# An antibody Fv against a YozE SAM-like domain

The target is a YozE SAM-like domain-containing protein from Alphaproteobacteria. Its site is a patch of helices and adjoining loops, where acidic side chains and arginines mingle with a few nonpolar groups.

Target sequence: MSFRDYISNRQARGNPQGDFVRDAKLDPNLPDVESWAQLRAYLERNRACDGAIDAARSVWGSYVAKTRRSARSV

Starting Fv: VH: EVQLVESGGGVVQPGGSLRLSCAASGFTDDGYEASWIRQAPGKGLEWVSGIRGRRGNTYYRDSVKGRFTISRDNSRKTLYLQMNSLRAEDTAVYYCARYEKRGLLSQLSLYWGQGTTVTVSS VL: DIVMTQTPLSLPVTPGEPASISCRSNQDLLKEFGLNWLEWYLQKPGQSPRLLIYKASNRASGVPDRFSGSGAGTDFTLRISRVEAEDVGVYYCMQDNQYPYTFGQGTKVDIK

Predicted complex (target, then binder):
Amino acid sequence: MSFRDYISNRQARGNPQGDFVRDAKLDPNLPDVESWAQLRAYLERNRACDGAIDAARSVWGSYVAKTRRSARSV
Amino acid sequence: EVQLVESGGGVVQPGGSLRLSCAASGFTDDGYEASWIRQAPGKGLEWVSGIRGRRGNTYYRDSVKGRFTISRDNSRKTLYLQMNSLRAEDTAVYYCARYEKRGLLSQLSLYWGQGTTVTVSS
Amino acid sequence: DIVMTQTPLSLPVTPGEPASISCRSNQDLLKEFGLNWLEWYLQKPGQSPRLLIYKASNRASGVPDRFSGSGAGTDFTLRISRVEAEDVGVYYCMQDNQYPYTFGQGTKVDIK
């Protein structure tokens, strides 16, 4: 499951993480990132504020955790 | 309301020093990119220096490297430019400018101060 | 350093007519993430500059839709679909692809 797929299916709640999810759903330029470093680089290049970067790190952590659970439940 | 106010400009002899300040108010984010941009009399805009990111990485145009130092004080929300070894060609209005972006897809804003004048003459 | 070249340097305009300004770089600005790191600014007489366009084609907050940016790589255009009297001033392009950031020479737009 790609990060873009995860974002498409994730609920955008009323919190900083939800704000990132909402923005990411609507961003046609969001790359197919394979690491936190790639996602962070994209956000920094687009001048995302520190709060947005922190929220994105939390969402990335959830994505990695879900990907690991899916791989283990074979 | 967002506001940037520069200060510290003045008249100075070649080889002298000045410290410019840019006080920011009304910004709500805690991470930003900010720059000093100058404009000599009757000339175009010239980027001088920038500071970017949480770590505060600094960047300079070659003609000021080693003479100018950009810094910021996050607690006072103030950007500084320490200018040493001033030359006649440094004569300009100096603007501070600060980007602001709410989230990933929000429209980018760039706020400018009104400028402070630096004159380097004998 | 990336050199930015604007044409024309002076552009007399008639209100209600379209206007265009060209900006050319000596290096490709389409690098990271397939985006063009090029900005357009307007400095009205006696004022500080104002950001109009970022990433070549995105309007900044509060910029009227008569302003549009286009182009890719090394060739970029700012277009005003219908010039208004308030649009007079000096227009600059600037690359924010890499440090040091660099401006074009400016295009002075005046009413005929």

Every structure and binding outcome here comes from computation, not from experiment. Residues are numbered sequentially along each chain, without an antibody numbering scheme. Binder residues carry the prefix VH or VL, and each mutant is built on, and compared with, the current lead.

## VL CDR1 and VH CDR3 around target Y42 and R47

The first mutant combines VH Y99->S with VL F33->Y and is predicted to diminish binding sharply. In the starting Fv, VH Y99 lies against target R47, while VL F33 nestles among target P31, A41, Y42 and R45. The mutant has no reliable modelled pose, so the effects of removing one ring and adding a hydroxyl to the other cannot be separated.

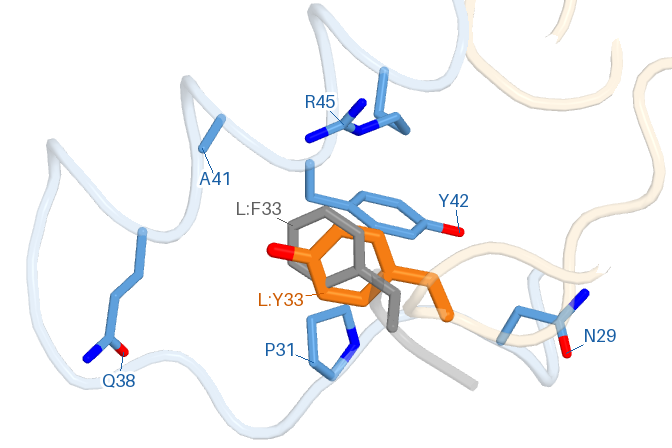
VL F33->Y beside target P31, A41, Y42 and R45, with the old side chain gray, the new one orange and target residues blue. Here and below, any dashes link polar atoms that lie close in one sampled model; the description keeps to bonds found in a majority of the models.

VH G31->N with VH L104->Y gives a predicted loss. VH G31 only grazes target C49 and D50, whereas VH L104 fits against target D23, D27, Y42 and L43. Either larger side chain might crowd the interface, but the mutant's placement is too uncertain to tell.

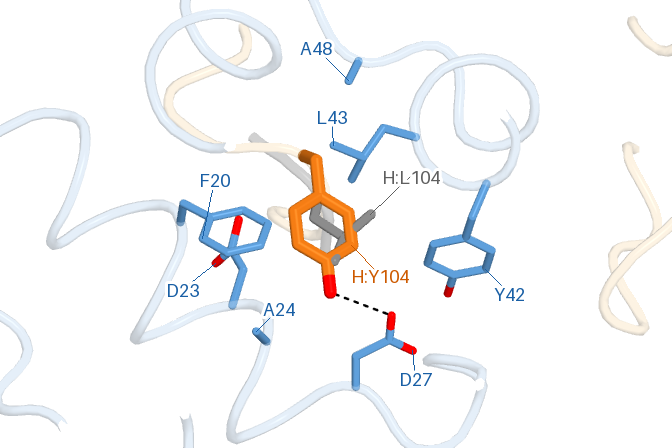
VH L104->Y near target D23, D27, Y42 and L43.

With VL F33->V and VL Y101->M, predicted affinity is much lower. VL Y101 makes only glancing contact with target R47, so losing the well-packed VL F33 ring seems the likelier cause. No dependable pose supports that inference.

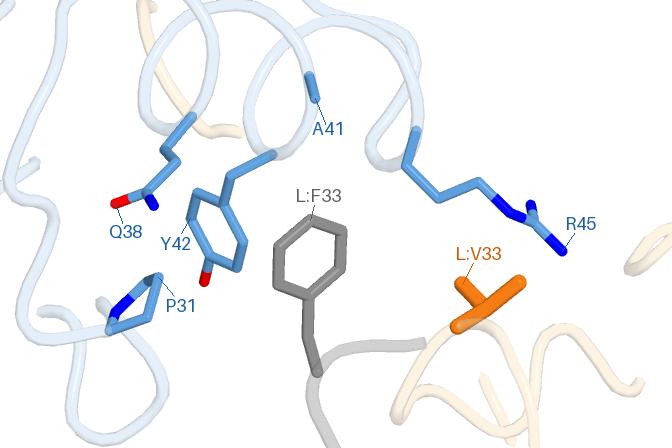
VL F33->V overlaid on the earlier design's pose, with target P31, A41, Y42 and R45.

VL F33->R alone is expected to hurt greatly. Its new contacts are unresolved, but the loss belongs to this one position. Arginine plausibly gives up the ring's packing while bringing a positive charge close to target R45.

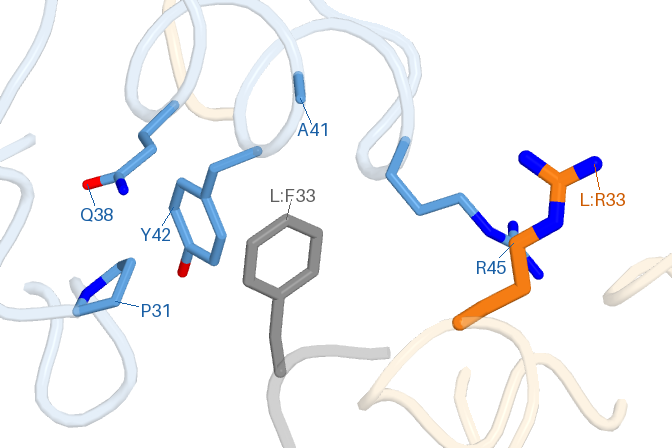
VL F33->R superimposed on the earlier design's pose, beside target P31, Y42 and R45.

The mutant carrying VH Y99->W and VL F33->H is expected to be a far weaker binder. It cannot be placed with confidence, although both positions remain aromatic. Tryptophan may be too bulky beside target R47, or histidine too small and polar for the patch around target P31 and Y42.

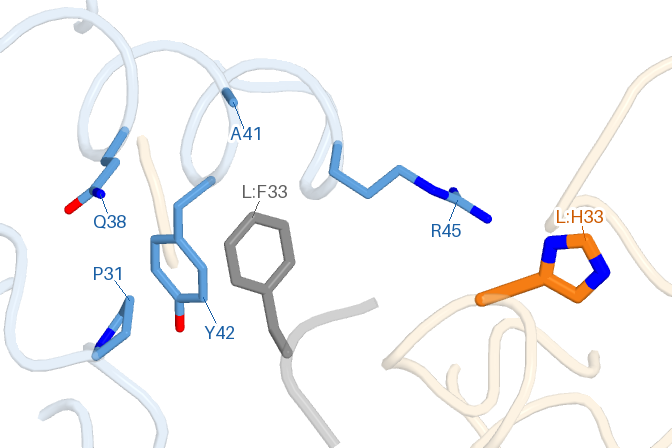
VL F33->H laid onto the earlier design's pose, among target P31, A41, Y42 and R45.

On its own, VH Y99->T is predicted to diminish binding. An aromatic ring offers an arginine a broad face for packing and cation–π attraction, which threonine cannot supply to target R47. This is a reasonable explanation, though no trustworthy pose confirms it. The starting Fv remains the current lead.

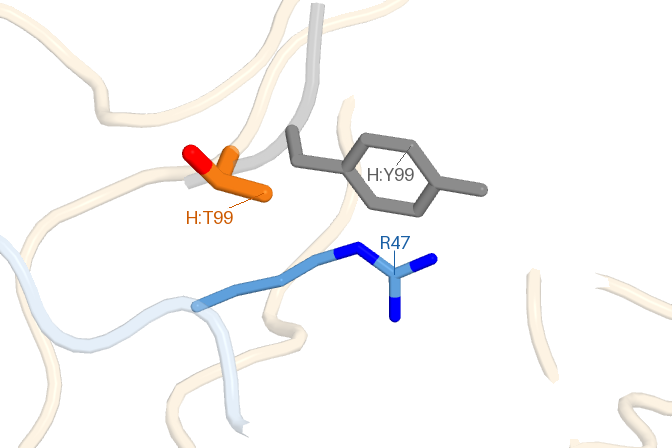
VH Y99->T next to target R47.

## VH CDR1 and CDR2 along the charged helices

Together, VH D29->S and VH R55->E bring a predicted gain. VH S29 keeps the contact with target C49 while shedding a negative charge. VH R55 has no stable partner, but the glutamate replacing it forms a salt bridge with target R40, despite lying near target E44. The new charge pair may explain the gain, although neither replacement is tested alone. Both enter the current lead.

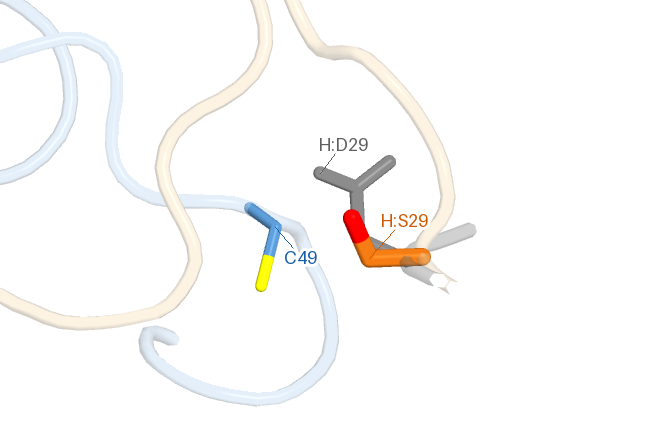
VH D29->S beside target C49.

## Loops of both chains across the site

Pairing VH R52->S with VL F33->Y is expected to hurt. In the current lead VH R52 sits near the like charge of target R45, and serine there makes no lasting contact. VL Y33 retains target P31, Y42 and R45, loses target A41 and adds a backbone hydrogen bond to target N29. Elsewhere, the salt bridge from VL E39 to target R47 disappears, as does packing of VH Y32 against target E44 and VH L104 against target D27. These wider losses may outweigh any relief of repulsion.

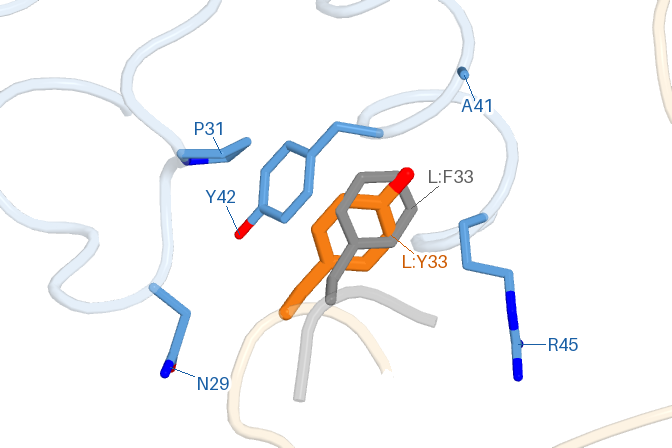
VL F33->Y with target N29, P31, A41, Y42 and R45.

VH R54->Y plus VH K101->H produces a large predicted loss. VH R54 forms salt bridges with target D50 and D54. Tyrosine still rests against the former but offers only a hydrogen bond to the latter. VH K101 lies along target R47 and hydrogen-bonds to the backbone at target N46 and C49, none of which histidine maintains. VH Y32 and VH L104 also lose packing, so the damage appears to spread beyond the two replacements.

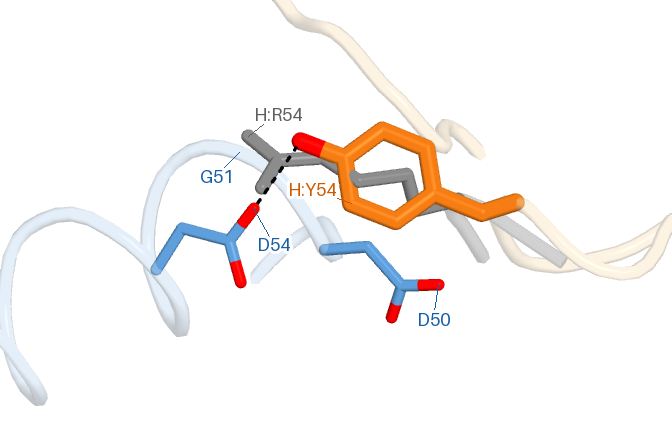
VH R54->Y near target D50 and D54, with the old binder overlaid on the new pose.

For VH G103->P with VH L104->A, predicted affinity is lower. The proline gains a contact with target D19, where glycine only brushes target D23. Alanine, however, gives up the leucine's packing against target D23, D27, Y42 and L43, and the backbone hydrogen bond to target D23 goes too. VH L105 also leaves target L26. New hydrogen bonds from VH R52 to the target backbone apparently do not compensate.

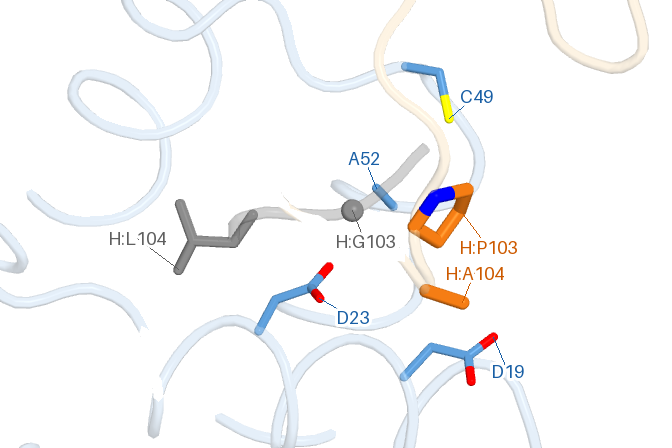
VH G103->P and VH L104->A near target D19 and D23, with the old binder laid onto the new pose.

Combining VL E32->T and VL F33->E is predicted to diminish binding severely. Neither new residue holds a steady contact, so both the salt bridge from VL E32 to target R45 and the neighboring aromatic packing vanish. VL W37 gains a contact with target N46, but moving the carboxylate one position along the loop does not recreate its charge pair.

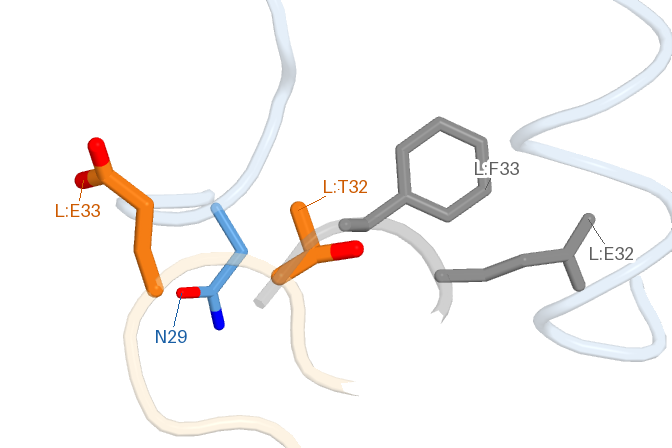
VL E32->T and VL F33->E near target N29, with the old binder superimposed on the new pose.

The mutant with VL F33->Y and VL L35->F is expected to be a stronger binder. VL Y33 keeps a ring against target P31, Y42 and R45 and hydrogen-bonds through its backbone to target N29. VL F35 meets target N29 as the leucine does, perhaps with a broader surface. Across the interface, VH E33 gains packing against target R47 and VH E55 no longer sits close to target E44, though VH R54 now approaches target R57.

Both replacements join the current lead. The earlier losses involving VL Y33 may therefore stem from the replacements accompanying it, although tyrosine alone is not shown to help.

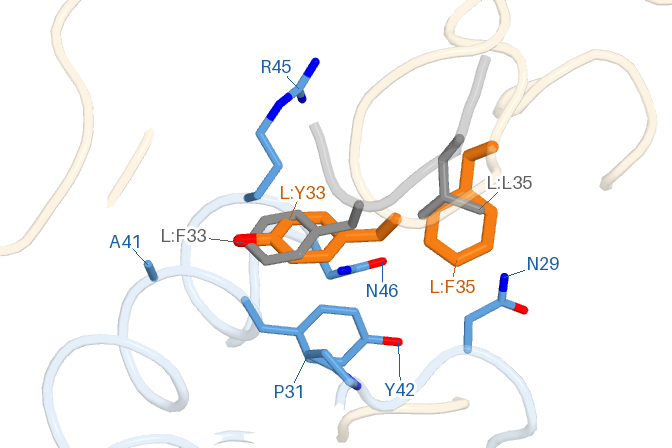
VL F33->Y and VL L35->F beside target N29, P31, Y42 and R45.

## VH loops near target D23, E44 and D50

VH R52->E together with VH L105->R is expected to hurt badly. On paper the charges look complementary, since VH R52 is near target R45 and VH L105 lies against target D23, L26 and D27. Yet no convincing pose emerges. The leucine's fit may matter more than a possible salt bridge, but either replacement could be responsible.

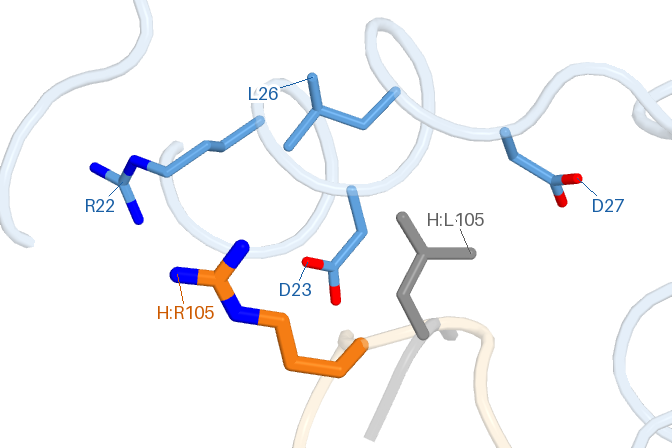
VH L105->R among target R22, D23, L26 and D27.

The single replacement VH D30->V is predicted to boost binding. The aspartate places a negative charge near target D50. Valine removes that charge, preserves the hydrogen bond between the two backbones and adds another from its own backbone to target D50. That target residue also switches its salt bridge from VH R54 to the framework residue VH R76. Relief of repulsion is the likely benefit, and VH V30 passes into the current lead.

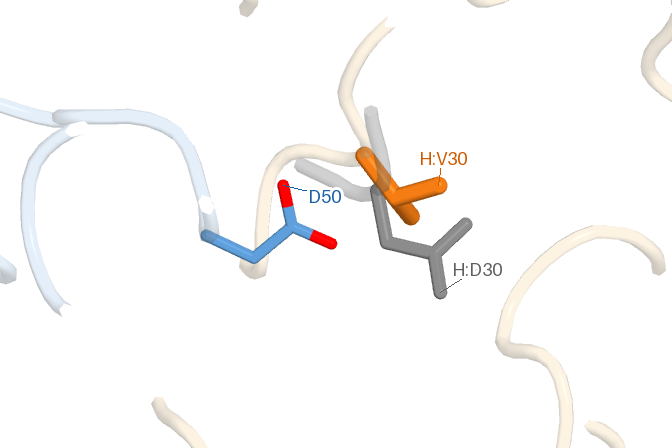
VH D30->V next to target D50.

With VH G53->V, predicted affinity is far lower. The glycine scarcely reaches target E44, and valine finds no steady partner. VH Y32 shifts from target D50 and I53 to target E44 and R47, and VH V30 loses its added hydrogen bond, although VH R54 regains its salt bridge with target D50. Glycine probably permits a loop shape or close approach that a branched side chain disrupts. The current lead stays unchanged.

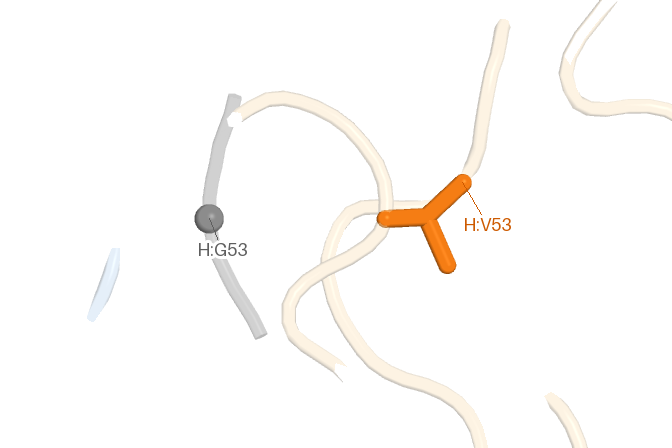
VH G53->V, with the old binder overlaid on the new pose.

## The whole interface

The best design carries VH D29->S, VH D30->V, VH R55->E, VL F33->Y and VL L35->F. Its modelled interface is confident, and its predicted affinity is much higher than that of the starting Fv.

Final Fv: VH: EVQLVESGGGVVQPGGSLRLSCAASGFTSVGYEASWIRQAPGKGLEWVSGIRGREGNTYYRDSVKGRFTISRDNSRKTLYLQMNSLRAEDTAVYYCARYEKRGLLSQLSLYWGQGTTVTVSS VL: DIVMTQTPLSLPVTPGEPASISCRSNQDLLKEYGFNWLEWYLQKPGQSPRLLIYKASNRASGVPDRFSGSGAGTDFTLRISRVEAEDVGVYYCMQDNQYPYTFGQGTKVDIK

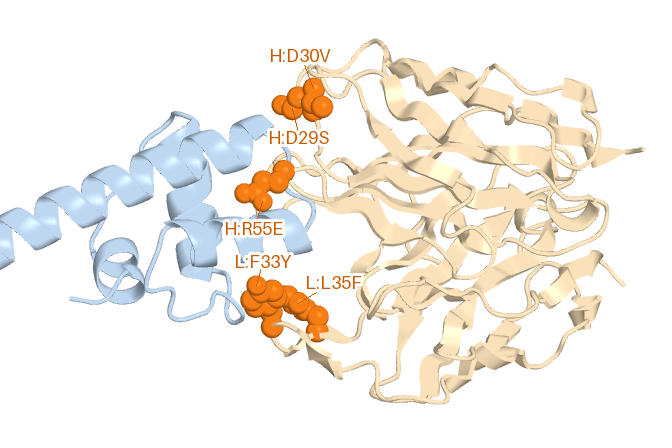
The final complex, with the target pale blue, the binder pale orange and side chains that differ from the start as orange spheres.

The predictions favor a binder that surrounds the target's central arginines with both rings and carboxylates. Target R45 is met by VL Y33, VL W37 and VL E32, and target R47 by VH Y99, VH E33, VL E39 and VL D96. VL position 33 suits phenylalanine or tyrosine, with the best result coming from tyrosine alongside VL F35. Leucines at VH 104 and 105 cover the surface around target D23 and D27.

Toward the edge of the site, the favored pattern is neutral side chains at VH 29 and 30, an acid at VH 55 facing target R40, arginine at VH 54 facing target D54, and lysine retained at VH 101. The predictions argue against small or charged residues at VL 33, removing the ring at VH 99 and replacing VH G53 with a branched residue. More tentatively, because the evidence comes from paired replacements, they also discourage resizing either leucine or trading its packing for a seemingly complementary charge.